# Fitting a Minibinder to a DUF7673 Family Protein

How do you cover a protein surface where oily, aromatic side chains lie among charged ones? Burying nonpolar groups releases ordered water, but taking water away from a charge is costly unless a partner replaces it. That is the problem posed by our target, a DUF7673 family protein from Acetobacteraceae, to a helical minibinder of 94 residues.

Every structure and binding change here is a computational prediction, and none is a measurement.

Target sequence: MFTETEAFNHLLKMARGNSRGENIARDFLLWWWNEEVFGVFDFHRLVHLDGKTFKAIFDLSREIFLWPTTYPSVDGDFYSGLQELALWELERRGKSSS

Starting binder: GLRELLENIPNMTKDEFVSIVSNESSLAENKQAAKIFFLYVADILEENGSFSDDNAELLKVITKIARGEKLSELSEKDQELFFKGVREKWKRQQ

Each design is made from, and compared with, the best sequence so far, which we call the parent sequence. Swaps are always in the binder, and target residues are always labelled as such.

## Design 1: F51→S

Is F51→S harmful or helpful to the complex?

Result: Harmful, by prediction. In the parent sequence, F51 reaches from a loop to lie against target L46, V47 and F54. Small, polar serine probably cannot cover that oily patch, though the variant has no reliable pose to inspect. We keep F51.

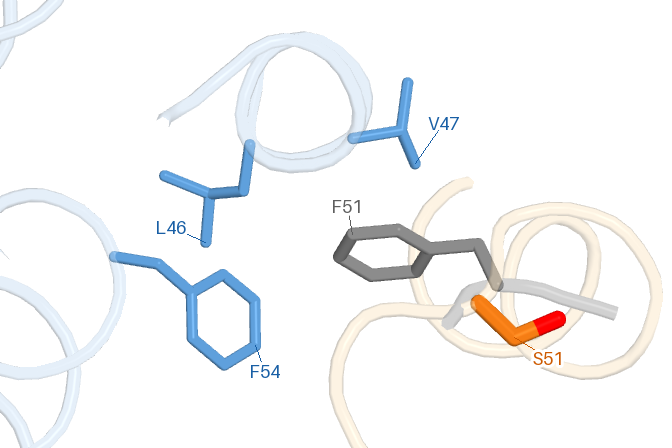
F51→S beside target L46, V47 and F54, with the old side chain gray, the new one orange and target residues blue. Only one of the repeated predictions is pictured each time, with dashes for its possible hydrogen bonds; a bond that most other predictions lack is treated as absent in the text.

## Design 2: L59→R

Which better describes the L59→R variant, a stronger binder or a weaker one?

Result: A far weaker one, as computed. L59, on helix 4, nestles against target F43 and L46. With arginine, the binder cannot be placed with confidence, plausibly because a charge is expensive to bury between nonpolar groups. Leucine stays.

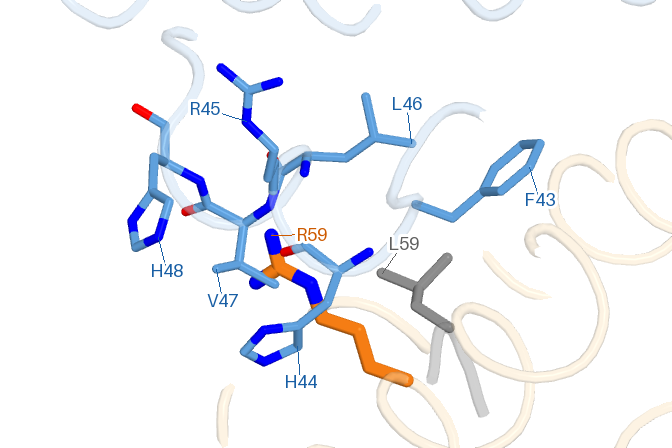
L59→R laid onto the parent's pose, near target F43, H44 and L46.

## Design 3: F38→E and A42→S

Does binding get worse or better with F38→E and A42→S?

Result: Much worse, the model predicts. Both sit on helix 3, where F38 meets target F43, L46, I57 and S61, and A42 touches target F58. No dependable pose emerges. Both swaps bring polarity to a largely greasy surface, so we cannot divide the blame, and neither is kept.

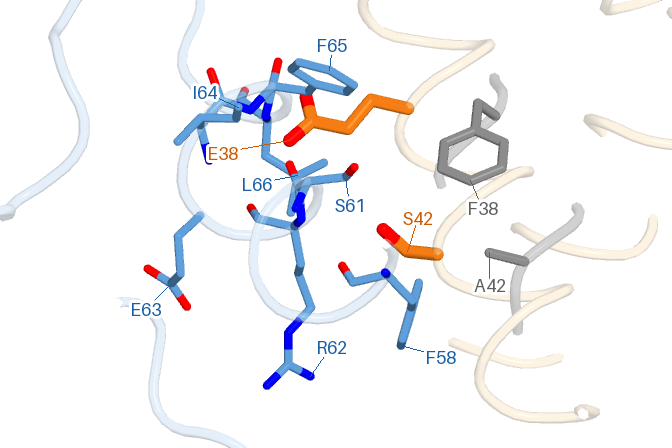
F38→E and A42→S overlaid on the parent's pose, with target F58, S61 and F65.

## Design 4: L39→V and F51→I

Would L39→V with F51→I tighten or loosen the grip?

Result: Likely neither, in the model. On helix 3, V39 retains leucine's contacts with target S61, R62 and F65 but misses target L66. In the loop, I51 holds only target V47. K31 also stops resting against target E35, although their salt bridge survives. Smaller side chains seem tolerable here when they stay nonpolar. The parent sequence stands.

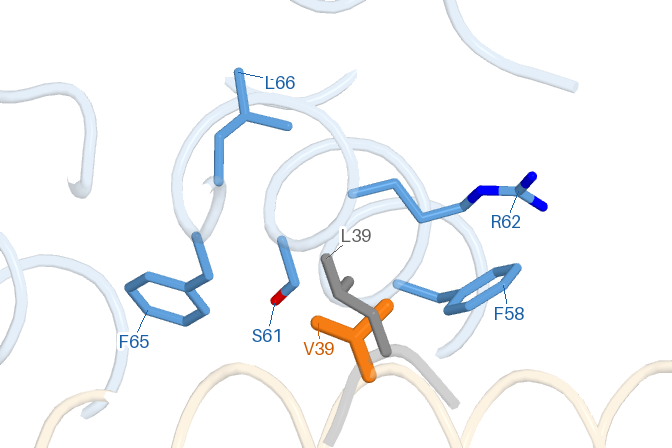
L39→V among target S61, R62, F65 and L66.

## Design 5: K31→Y

Would ordering K31→Y give us a better binder?

Result: No, a worse one is predicted. K31, on helix 3, leans on target E35 and forms a salt bridge with it. Neutral tyrosine cannot supply that charge pairing, which may explain the loss, although the variant's pose is uncertain. We retain lysine.

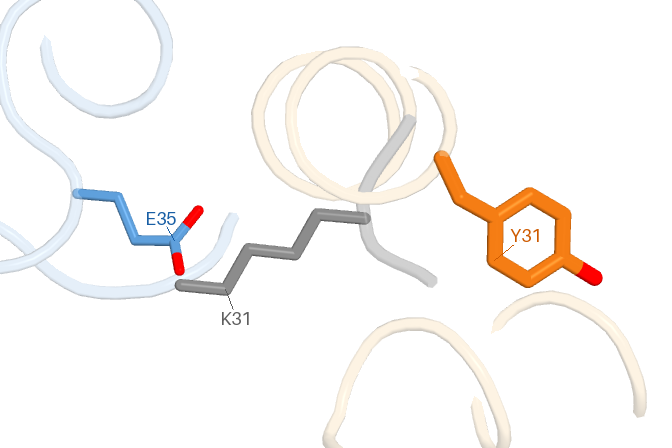
K31→Y superimposed on the parent's pose, beside target E35.

## Design 6: F38→Q and D43→W

Is the variant with F38→Q and D43→W stronger or weaker than the parent sequence?

Result: Far weaker, by calculation. Glutamine removes the ring that sits against target F43, L46 and I57, while tryptophan adds bulk where D43, also on helix 3, touches target F58. Either could be why the complex has no convincing arrangement. We drop both.

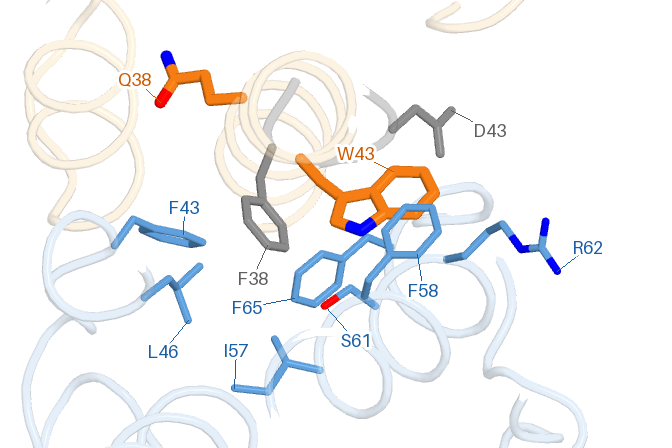
F38→Q and D43→W laid onto the parent's pose, near target F43, L46 and F58.

## Design 7: L45→V

Does L45→V help or harm the complex?

Result: It is predicted to help greatly. L45, on helix 3, touches only target F54, whereas V45 touches both target F54 and F58. Elsewhere, Q32 gains a hydrogen bond to the backbone of target F65, and W90 meets target W67.

How can a smaller residue reach more? Perhaps the shorter side chain lets the helix settle differently, bringing distant groups into range. This design becomes the parent sequence, and its shifted contacts are our new baseline.

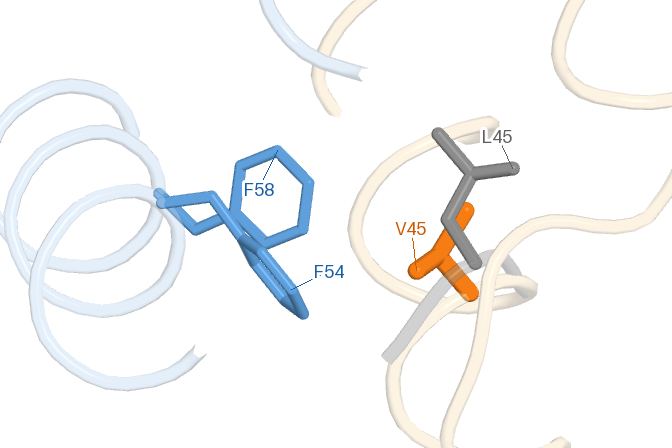
L45→V next to target F54 and F58.

## Design 8: K31→R and E46→I

Do K31→R and E46→I make a stronger binder or a weaker one?

Result: Neither; predicted binding is equivalent. Arginine preserves the salt bridge to target E35. On helix 3, E46 pairs with target K55 and R62 and touches target F58, but lies near the like charge of target D59. Isoleucine exchanges both attraction and repulsion for packing against target F54, K55 and F58, possibly an even trade. Neither swap is adopted.

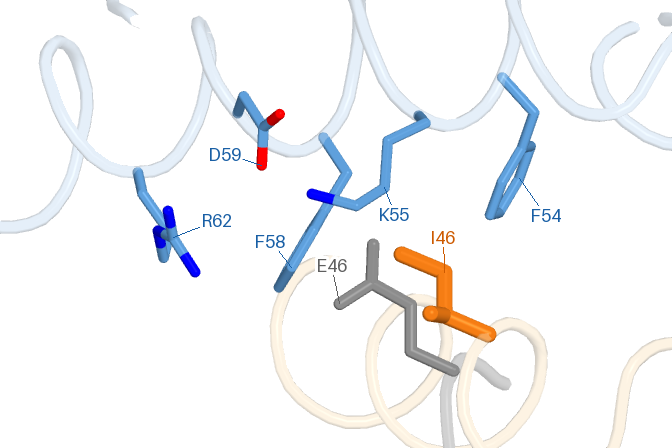
E46→I with target F54, K55, F58, D59 and R62.

## Design 9: K31→G

Should we expect better or worse binding from K31→G?

Result: Much worse, according to the model. Glycine makes no lasting target contact, so the salt bridge to target E35 disappears. Q32 also loses its bond to the backbone of target F65, and E46 its contact with target F58. As with tyrosine, the missing charge is a likely cause, and glycine may additionally loosen the helix. K31 stays.

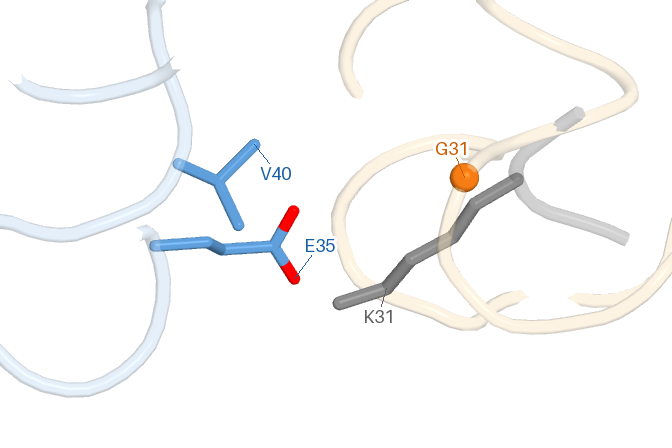
K31→G near target E35 and V40.

## Design 10: R3→M and F38→Y

Would R3→M with F38→Y loosen the hold or tighten it?

Result: Probably neither, as modelled. On helix 1, methionine gives up arginine's contact with target W67. Y38 keeps most of phenylalanine's neighbours, losing target F58 but hydrogen bonding to target S61, so an aromatic ring appears to serve either way. Notice also that K35 takes over from K31 in pairing with target E35. The parent sequence is unchanged.

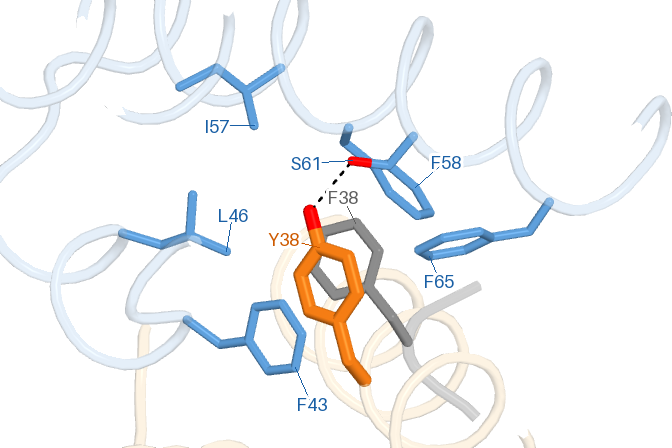
F38→Y among target F43, L46, S61 and F65.

## Design 11: K35→R and A42→F

Would we get a better binder by ordering K35→R with A42→F?

Result: No, the prediction is a worse one. K35, on helix 3, lies along target W31 and F65; arginine leaves the tryptophan and pairs with target E35. F42 adds target F54 to alanine's contact with target F58. Meanwhile R3 loses target W67, D43 its salt bridge to target R62, and V45 target F58. Local gains may come at the expense of the wider fit, with either swap responsible. Both are set aside.

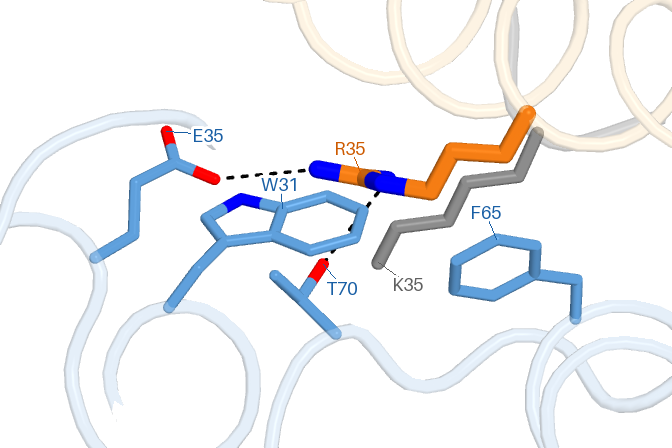
K35→R beside target W31, E35 and F65.

## Design 12: F38→Q and L59→V

Is the variant carrying F38→Q and L59→V a stronger or weaker binder?

Result: Much weaker, we predict. In the parent sequence, F38 contacts target F43, L46, F58, S61 and F65, while L59 contacts target F43 and H44. The variant has no trustworthy pose. Altering two partners of target F43 at once may undo the nonpolar centre of the interface, so we carry neither forward.

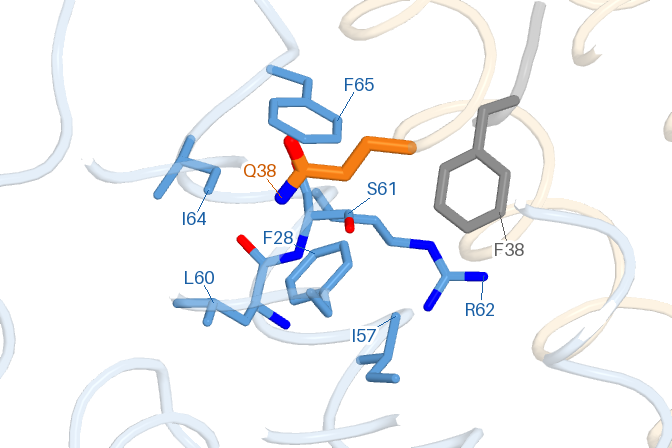
F38→Q overlaid on the parent's pose, with target I57, S61 and F65.

## Design 13: L39→K and D43→W

Are L39→K and D43→W helpful or harmful together?

Result: Very harmful, by prediction. L39 fits against target S61, R62, F65 and L66, and D43 pairs with target R62. The swaps would put a positive charge near that arginine while removing a negative partner. Without a reliable pose this remains conjecture, and tryptophan's bulk, shared with design 6, could also matter. We keep neither.

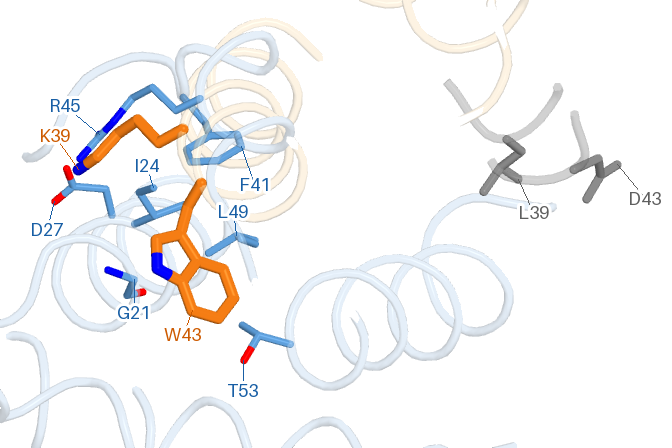
L39→K and D43→W superimposed on the parent's pose, with target D27, F41, R45 and L49.

## Design 14: L59→Q

Which describes L59→Q, stronger than the parent sequence or weaker?

Result: Far weaker, in the calculation. Leucine rests on target F43 and H44, and with glutamine the binder's placement becomes uncertain. Glutamine is uncharged and near leucine's size, so together with design 2 this suggests that polarity itself is unwelcome here. L59 remains.

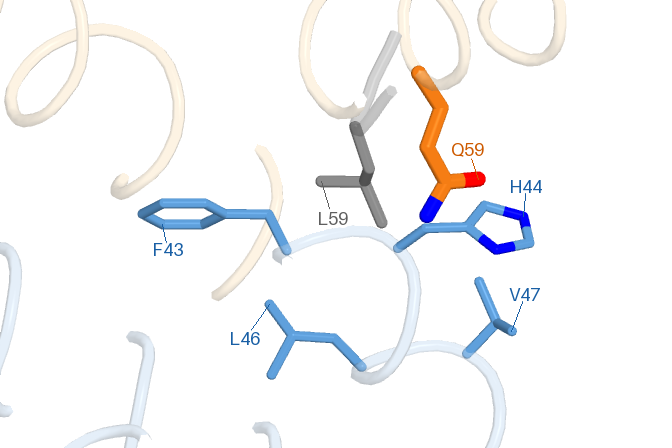
L59→Q laid onto the parent's pose, near target F43, H44 and L46.

## Design 15: F37→A and A66→M

Does binding worsen or improve with F37→A and A66→M?

Result: It is predicted to improve. A66, on helix 4, only grazes target V40 and F43, while the longer, flexible methionine reaches the ring of target W31. L2 and Q32 gain contact with target W67, and K35 hydrogen bonds to target Y71. In exchange, Q32 loses its bond to target F65, E46 its bridge to target K55, and T63 its contact with target D42.

It is tempting to credit methionine, since position 37 on helix 3 has no steady target contact before or after. But removing a ring could alter the binder's own packing, so the pair shares the credit. Both enter the parent sequence.

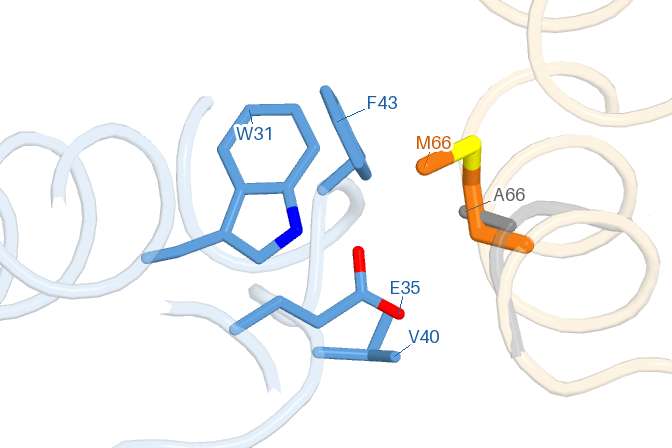
A66→M with target W31, V40 and F43.

## Design 16: I44→M and A56→K

Would I44→M and A56→K tighten or loosen the grip?

Result: Likely neither, as computed. Position 44, on helix 3, makes no persistent target contact with either residue. On helix 4, A56 just brushes target H44 and V47, and lysine lies against the valine. T63 regains target D42, but Q32 loses hydrogen bonds to the backbone of target L66 and T69. These changes may cancel, and the parent sequence stands.

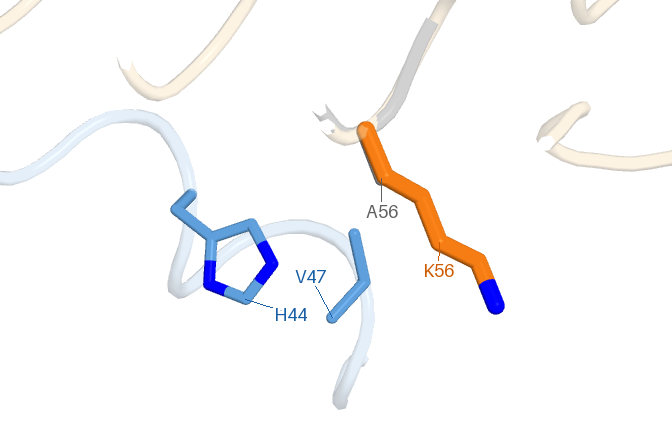
A56→K beside target H44 and V47.

## Design 17: A56→Q

Would ordering A56→Q get us a better binder?

Result: No, an equivalent one is expected. Glutamine fits against target H44 and V47, which alanine hardly reaches, and hydrogen bonds to the histidine. F38 gains target I57, while Q32 loses its bond to target L66. A new hydrogen bond may simply replace one to water. We keep alanine.

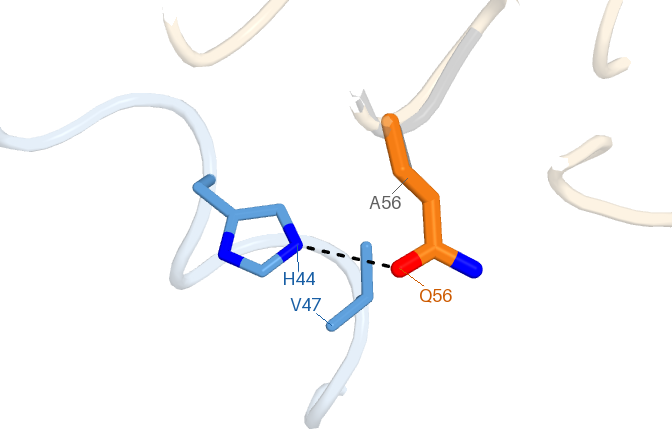
A56→Q next to target H44 and V47.

## Design 18: R3→I

Is the R3→I variant stronger or weaker than the parent sequence?

Result: Neither; it is predicted to be about on par. Isoleucine lies against target W67 as arginine does, suggesting that this helix 1 contact needs no charge. Q32 loses its bonds to the backbone of target L66 and T69 at no evident net cost. R3 stays.

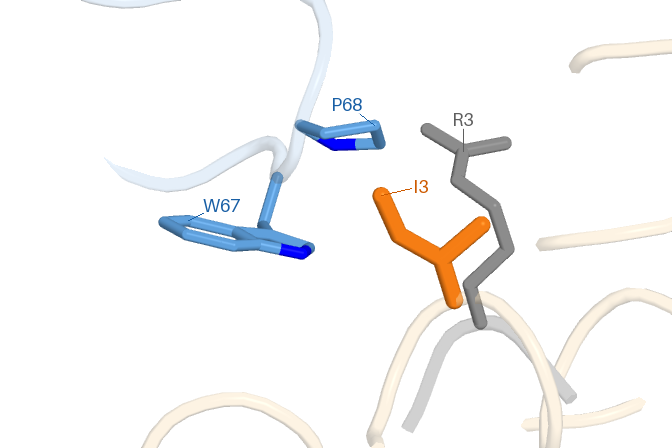
R3→I near target W67 and P68.

## What this target wants from a binder

The best sequence overall is design 15, carrying L45→V, F37→A and A66→M. It is predicted to bind far better than the start, with a confidently modelled interface.

Final binder: GLRELLENIPNMTKDEFVSIVSNESSLAENKQAAKIAFLYVADIVEENGSFSDDNAELLKVITKIMRGEKLSELSEKDQELFFKGVREKWKRQQ

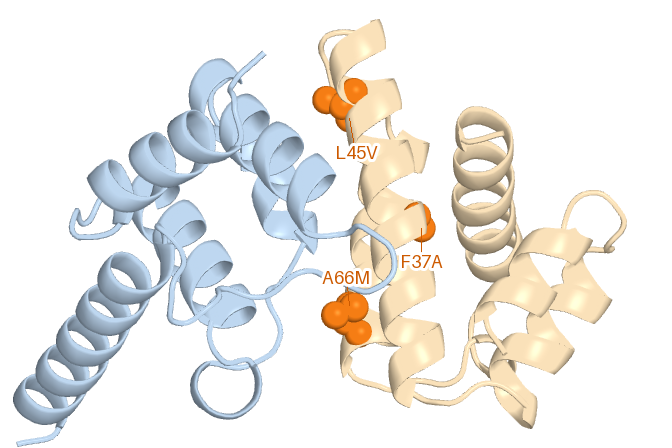
The whole final complex, with the target pale blue, the binder pale orange and side chains that differ from the start as orange spheres.

The predictions favor a nonpolar centre built from helices 3 and 4 and the loop between them. That means an aromatic ring at binder position 38 and leucine at 59, both against target F43, and a hydrophobic residue at 51 against target V47. Compact valine is preferred to leucine at 45, facing target F54 and F58. Methionine at 66, reaching target W31, is favored in combination with alanine at 37.

Around that centre, they favor lysine or arginine at 31 to pair with target E35, and support keeping a nonpolar residue at 39 and aspartate at 43 beside target R62, although those two are only changed in pairs. Positions 3, 44, 46 and 56 tolerate the alternatives tried.

They argue against polar side chains at 51 and 59 and against removing the charge at 31. On the less direct evidence of paired swaps, they also disfavor glutamate or glutamine at 38, lysine at 39, tryptophan at 43, and arginine at 35 combined with phenylalanine at 42. Extra contacts alone do not ensure better predicted binding, so judge each swap by the fit of the whole interface.